Side-chain replacements in a minibinder against an Actinomycetes tail assembly chaperone

The surface covered by the binder consisted of two helices and their connecting loop on a tail assembly chaperone from Actinomycetes. It carried several aspartates and glutamates, interspersed with small residues and a lysine. The binder was a helical miniprotein of 65 residues.

Target sequence, possibly one domain of the full protein: MSDNRFRVHVGGDLSGNVVVGANNTVTNAPVRLTAGEADDLAALFARLRAQLGAEDDAARAKVDDLEEAITDGEPDLATMESVRNWFGRRMPRLAASVSELILNPVVTKLVGAAGAGLAAEFTRRFGG

Starting binder sequence: PSAEEFLRQIAVIRSGVERYPDKMRAEWRELKARFEREKGQLSKADVKRVSVALRELRQPIVAAS

Folding the sequences together gives this model.
């Protein structure tokens, strides 16, 4: 339903970060990504999914989990770590790609916007 | 639809996660989609209760699969 050709003008928050009016009651977790940042994040997930074959349904589900953990409200660090660990065990050829996605500047921006406590925890779990 | 119906389904999903993780994941996704379609029929307090309960299923489901 959301694919109504407005993608032509990548000039707003396209990846679910659209704020509509002052009475936006959809979520209490506003996300402020530029159109370029939203596109960068979407491209990271697309590139990761492109490395999956027809028989990689479990990995695809984990990428879906990762995307939801990052973008649906406040970043869910425990889930992000579970997904990273799953790829390290079950599909190590993609483990570096998953870690790089988690450490991408757009993701760290989302974590930082959620607060200093979450940012410190993010660094502890993923920053080495 | 009622919050109690959603919460009952959430409890069923939670109880099956370790034994049937792929099936419970599919049920969880479907229940989330149904909740988004129907939450306008629930009070604000009930929307919050169900939203929290649905979100709390993510980690067990992801960890089990």
């Amino acid at each position: 339903m959301s694919d109504n050709r407005f993608r032509v003008h990548v000039g707003g928050d396209l990846s679910g970060n659209v704020v509509v009016g002052a009475n936006n009651t959809v979520t209490n977790a506003p996300v402020r990504l530029t159109a370029g940042e939203a596109d960068d994040l979407a491209a990271l997930f697309a590139r990761l999914r492109a490395q999956l074959g027809a028989e990689d349904d479990a990995a695809r589900a984990k990428v879906d989990d990762l995307e939801e953990a990052i973008t649906d409200g406040e970043p869910d660090l425990a889930t992000m770590e579970s997904v990273r660990n799953w790829f390290g065990r079950r599909m190590p050829r993609l483990a570096a790609s998953v870690s790089e996605l988690i450490l991408n500047p757009v993701v760290t921006k989302l974590v930082g916007a959620a607060g200093a406590g979450l940012a410190a925890e993010f660094t502890r779990r993923f920053g080495g | 639809p009622s919050a109690e119906e959603f919460l009952r389904q959430i409890a069923v999903i939670r109880s099956g996660v370790e034994r049937y993780p792929d099936k419970m994941r599919a049920e969880w996704r479907e229940l989330k989609a149904r909740f988004e379609r129907e939450k306008g029929q629930l009070s604000k307090a009930d929307v919050k209760r169900v939203s929290v309960a649905l979100r709390e299923l993510r980690q067990p489901i992801v960890a089990a699969s």

All structures and outcomes described here were predicted by a model, and none was measured.

At the start, R25 and K32 in the binder's second helix formed salt bridges with target D65 and E68, respectively. Its third helix brought R58, Q59 and V62 against the target around T79. A script chose the replacements, and each mutant was built from and compared with the parent sequence, meaning the best design up to that point.

S65I replaced the binder's C-terminal serine, which hydrogen-bonded to target K62. The replacement was predicted to be damaging and was dropped. The model could not place the mutant with confidence, but isoleucine is larger than serine and lacks its hydroxyl, so it may have been a poor neighbour for the lysine.

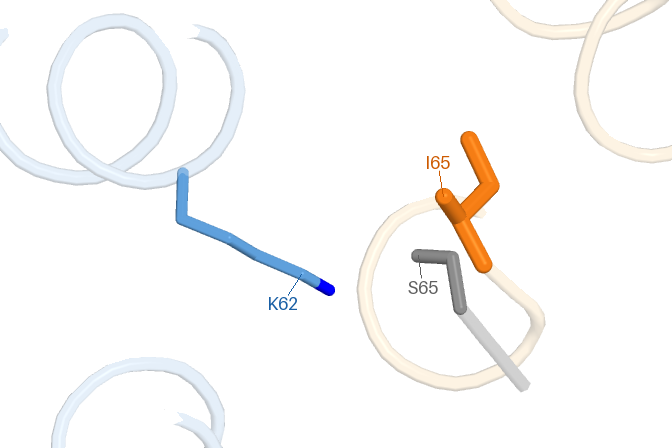
S65I beside target K62, with the old side chain in gray, the new one in orange and the target in blue. Throughout, dashed lines are the polar contacts of just the one model drawn; some don't hold up in repeat predictions, and the text doesn't count them.

K39R exchanged one positive residue for another at a second-helix position with no lasting target contact. It was predicted to be tolerated, with no clear gain, and the parent sequence stayed. The binder shifted on the target, but the arginine found no steady partner either.

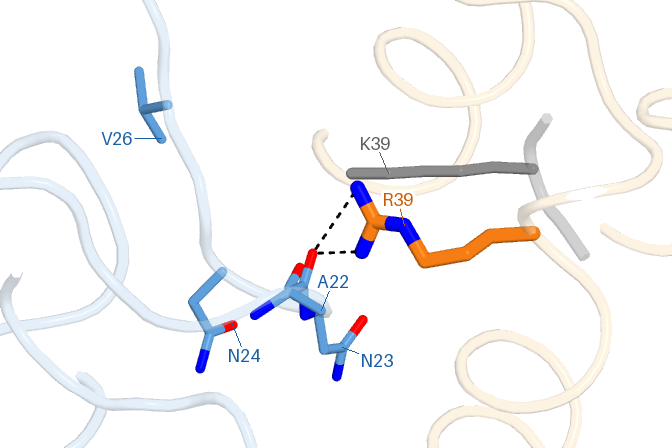
K39R, with target A22, N23, N24 and V26.

The next mutant combined W28H, R58K and S65Q. Binder W28 had grazed target E68, and S65 had bonded to target K62. R58 had rested against target E68 and T79 while forming salt bridges with E68, D72 and D76. By the model, this mutant was far less likely to bind, and it was discarded. No reliable bound arrangement emerged. Disturbing the salt bridges of R58 was a plausible cause, although the three effects could not be separated.

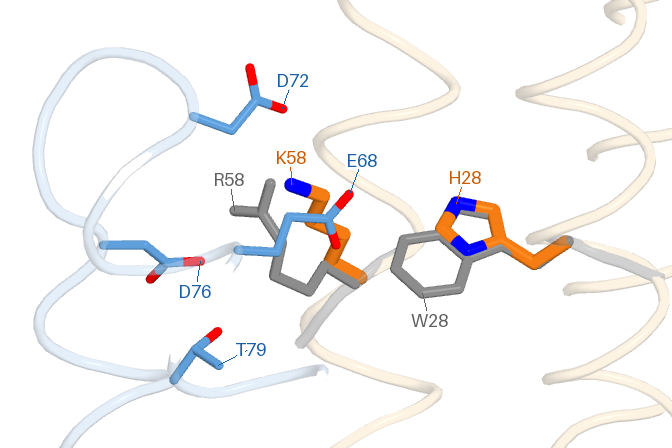
R58K and W28H laid onto the parent's pose, with target E68, D72, D76 and T79.

R19A and S51K altered the binder's first and third helices, at positions where neither original residue steadily touched the target. The pair was predicted to be advantageous, and this mutant became the parent sequence. Neither new residue made a steady contact, so the contacts did not explain the gain. Moving a positive charge to the third helix may have suited the acidic surface at a distance, but neither replacement was tested alone.

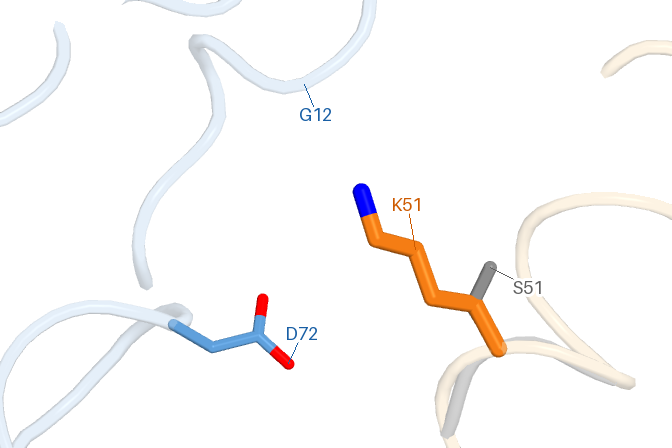
S51K with target G12 and D72, the old binder laid onto the new pose.

R58I removed the arginine that lay against target E68, A69 and T79 and paired with E68, D72 and D76. The predicted damage was severe, and the arginine was retained. The mutant could not be positioned reliably, probably because a short hydrocarbon side chain offered nothing to the clustered carboxylates.

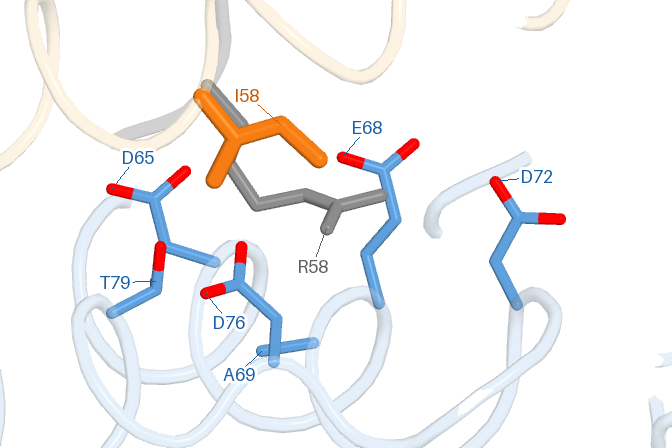
R58I laid onto the parent's pose, with target D65, E68, A69, D72, D76 and T79.

S65M put methionine in place of the serine bonded to target K62. The model rated this mutant less likely to bind, and it was set aside. Methionine only brushed target K62, W86 and R90. The binder moved and its R29 gained a salt bridge with target E68, which apparently did not make up for the lost hydrogen bond.

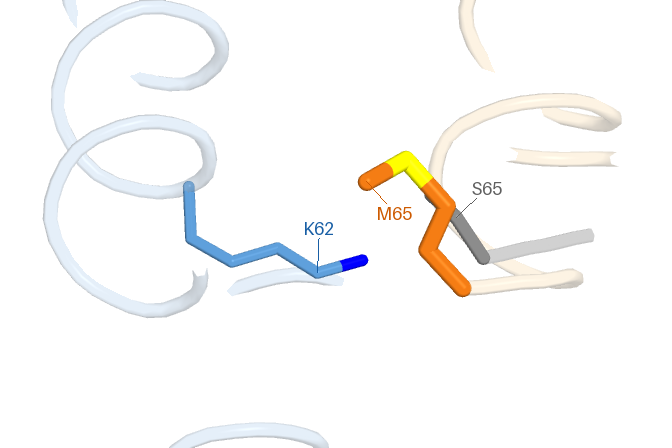
S65M beside target K62.

S65N offered target K62 an amide where it had been bonded to serine. This replacement was also predicted to be damaging and was not kept. Asparagine made only glancing contact with target K62 and W86. Polarity alone therefore seemed insufficient, and the short reach of serine may have mattered.

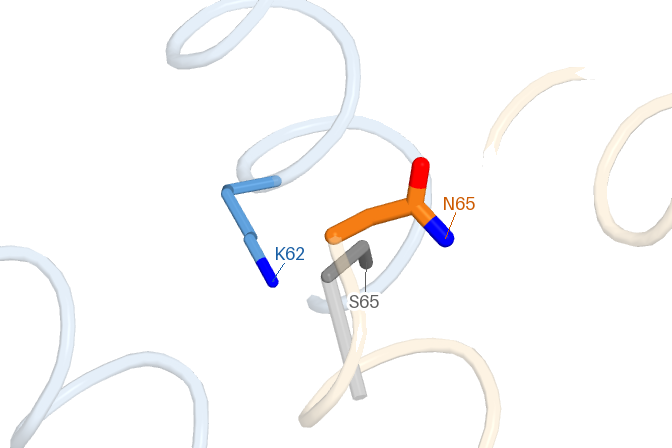
S65N beside target K62.

W28R replaced the second-helix tryptophan, which had only skimmed target D65 and E68. By the model, the mutant was far more likely to bind, and it became the parent sequence. R28 formed a salt bridge with target E68, and the binder shifted so that its R29 also paired with E68 while its K32 switched from E68 to target D72. Binder R25 lost a hydrogen bond to the backbone of target A61 and came near the like charge of K62, and binder V62 lost its contact with target T79. Better pairing of charges along the second helix probably outweighed those costs.

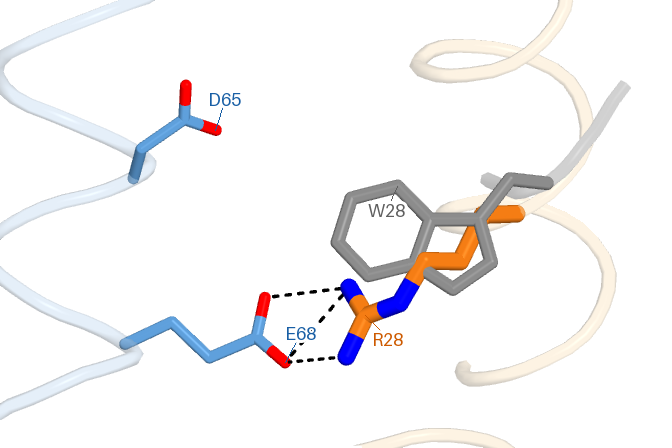
W28R with target D65 and E68.

V47A trimmed a third-helix valine that had no persistent contact with the target. Predicted binding was essentially unchanged, so the parent sequence remained. Alanine made no steady contact either, although the binder moved and its S65 gained a backbone hydrogen bond to target W86.

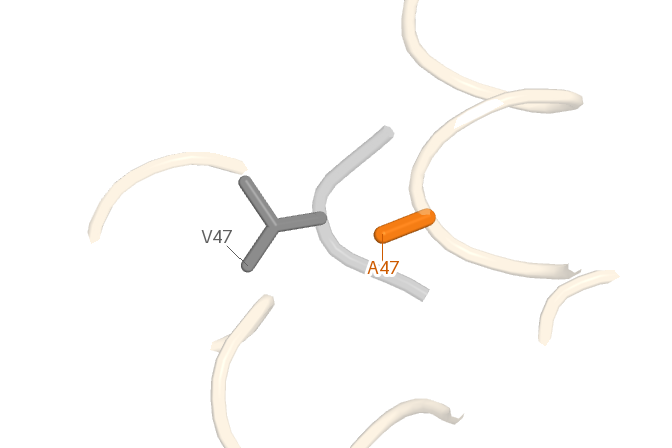
V47A, with no target residue close enough to draw.

R25N, K48S and R58S were made together. Binder R25 had leaned on target A61 and paired with D65, K48 had just reached target N23, and R58 had bridged to target E68, D72 and D76. The combination was predicted to be highly damaging and was rejected. The model found no dependable placement. Removing three positive charges, two of them in salt bridges, probably cost much of the attraction to this surface.

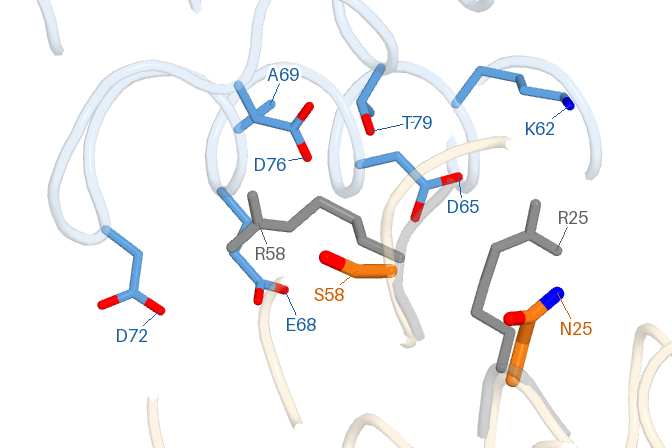
R58S and R25N laid onto the parent's pose, with target residues including D65, E68, D72 and D76.

R28H substituted histidine for the arginine paired with target E68. Binding became far less likely by the model, and R28 stayed. Histidine held no steady contact. As the binder shifted, its R29 lost salt bridges with target D65 and E68, and its K32 returned from target D72 to E68. Like tryptophan, the mostly neutral histidine seemed unable to support the arrangement that arginine had allowed.

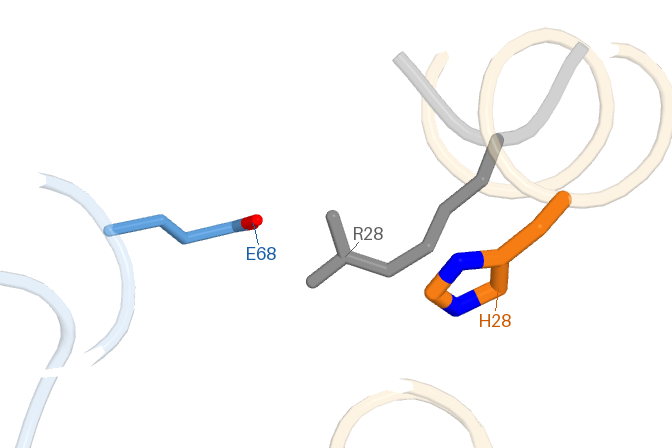
R28H beside target E68.

R58K, this time alone, kept a positive charge at the position that bridged to target E68, D72 and D76. The replacement was predicted to be severely damaging and was dropped. No trustworthy complex was obtained. Charge alone appeared inadequate here, perhaps because lysine is shorter and lacks the flat guanidinium group with which arginine can hydrogen-bond in several directions.

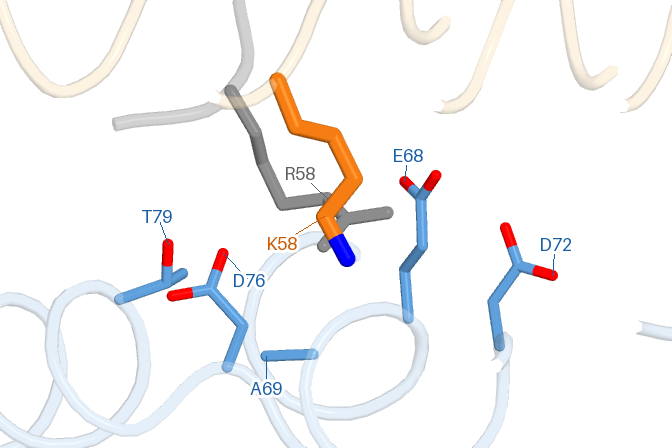
R58K with target E68, A69, D72, D76 and T79.

R28Q and R58E changed two binder arginines that shared target E68, the latter also pairing with D72 and D76. The model judged this mutant far less likely to bind, and it was not adopted. Its position on the target was uncertain. Glutamate would be expected to repel the acidic cluster and glutamine cannot form a salt bridge, so both may have contributed.

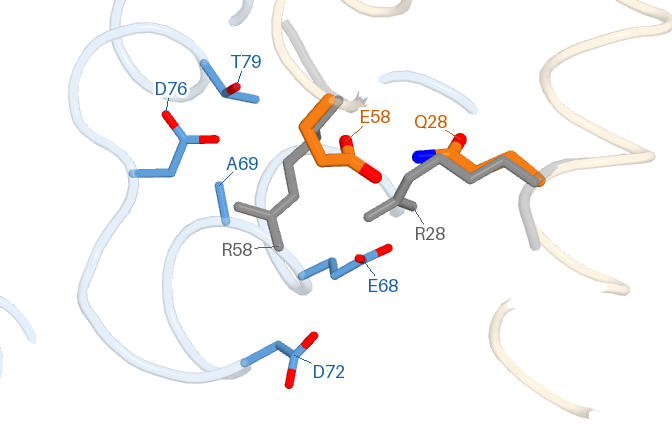
R58E and R28Q laid onto the parent's pose, with target E68, A69, D72, D76 and T79.

R29H was paired with L54F. Binder R29 had formed salt bridges with target D65 and E68 and a hydrogen bond to the backbone of D64, whereas L54 had no regular partner on the target. Heavy damage was predicted, and the parent sequence stood. The binder shifted, and neither new residue engaged the target steadily. Losing the arginine's contacts was the simplest explanation, though an effect of the bulkier phenylalanine could not be excluded.

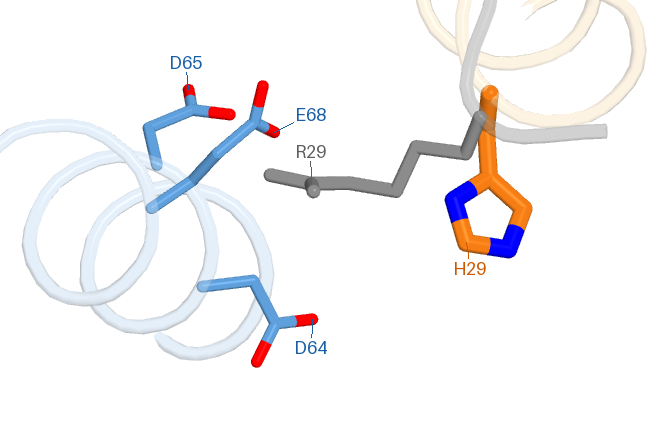
R29H with target D64, D65 and E68.

S65F introduced an aromatic ring at the terminal position that had bonded to target K62. This mutant was far less likely to bind, by the model, and was discarded. It could not be placed with any certainty. Together with isoleucine, methionine and asparagine, phenylalanine suggested that larger side chains could not reproduce the fit of serine at this edge of the interface.

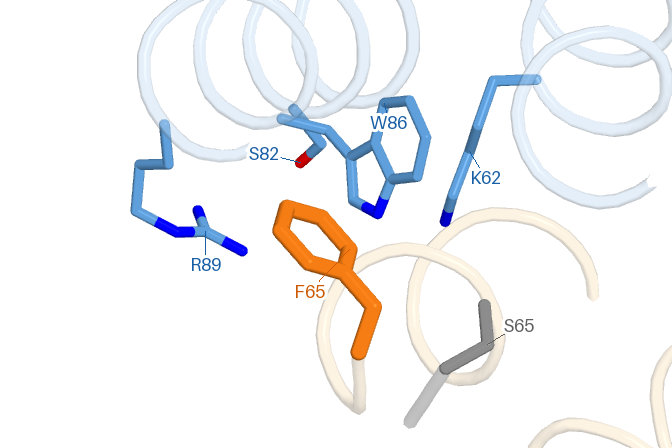
S65F with target K62, S82, W86 and R89.

D22N, V47A and P60A changed one residue in the binder's second helix and two in its third, none in steady contact with the target. The combination was predicted to be strongly advantageous and became the parent sequence. The new residues also lacked steady contacts, but the binder shifted and its Q59 settled against target D76 with a hydrogen bond. Binder R29 lost its salt bridges with target D65 and E68, and R58 lost the one with target D72.

These contacts did not readily explain so large a gain. Replacing proline may have regularized the third helix, and removing the aspartate's charge may have eased repulsion from the target. V47A alone had made little difference, which pointed toward the other two replacements or a joint effect.

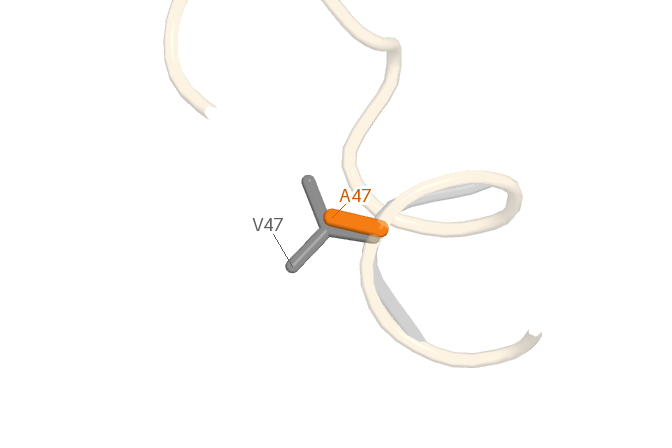
V47A with the old binder laid onto the new pose and no target residue close enough to draw.

Another mutant carried R29K, R58S and S65N. Binder R29 now only grazed target D64 and D65, R58 paired with target E68 and D76, and S65 still bonded to target K62. The replacements were predicted to be very damaging together, and none was kept. K29 brushed target D64, S58 scarcely reached target T79, and N65 made a backbone hydrogen bond to target W86. The binder moved, and its R55 lost a hydrogen bond to the backbone of target P75. Earlier single replacements made positions 58 and 65 the likeliest causes.

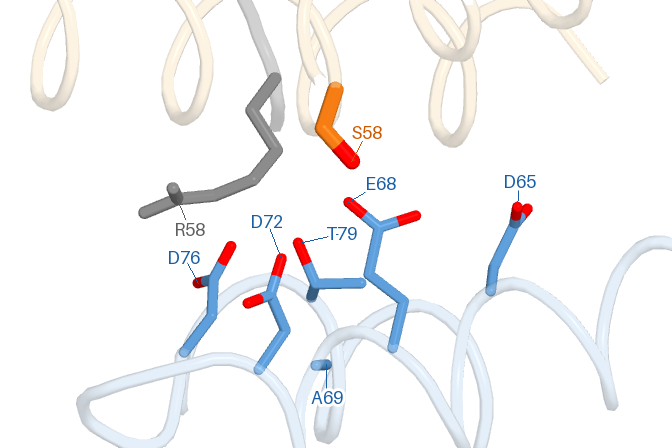
R58S with target D65, E68, A69, D72, D76 and T79.

R25L replaced the arginine that rested on target A61 and paired with D65 while lying close to the positive K62. By the model, binding was far less likely, and R25 was retained. Leucine touched those three residues only lightly, and binder V62 lost its backbone hydrogen bond to target K62. Binder R29 regained its salt bridge with target D65, R58 hydrogen-bonded to target T79, and S65 made a backbone hydrogen bond to target R89. The arginine's own contacts were apparently worth more than these gains and the relief of a nearby like charge.

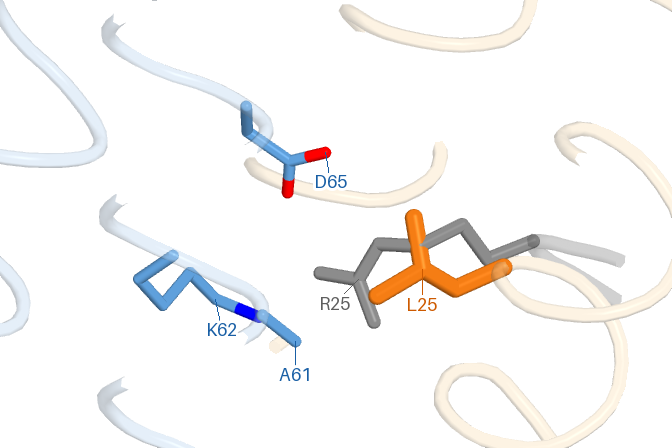
R25L with target A61, K62 and D65.

The best design overall carried R19A, D22N, W28R, V47A, S51K and P60A. By the model it was far more likely to bind than the starting design, and its interface was predicted with confidence.

Final binder sequence: PSAEEFLRQIAVIRSGVEAYPNKMRAERRELKARFEREKGQLSKADAKRVKVALRELRQAIVAAS

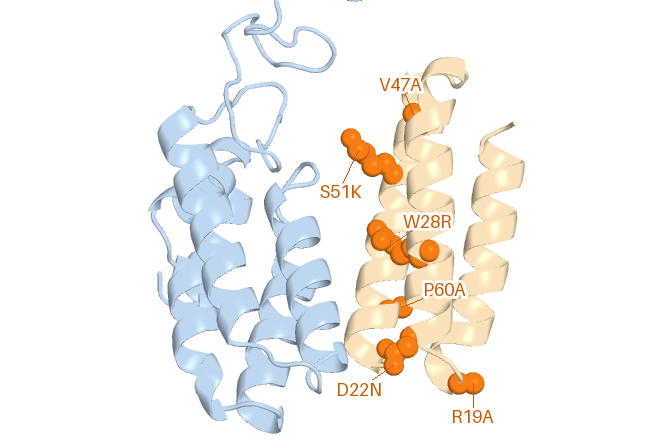
The final complex, with the target in pale blue, the binder in pale orange and side chains that differ from the start as orange spheres.

Taken together, the predictions favored a binder that met this acidic surface with well-placed arginines: R25 against target A61 and D65, R28 at target E68, and R58 between target E68 and D76. Binder K32 and R55 added salt bridges with target D72 and E74, respectively. Binder Q59 lay against target D76 and A78, and V62 against target D65 and T79, although these four supporting positions were never varied. At position 65, the small, polar serine bonded to target K62 was preferred over every alternative tried.

The predictions disfavored leucine at binder position 25, aromatic rings at 28, larger side chains at 65, and every tested departure from arginine at 58, including lysine. Away from the interface, they favored combinations that moved a positive charge to the third helix or removed an acidic residue along with a helical proline, though the individual contributions remained unresolved.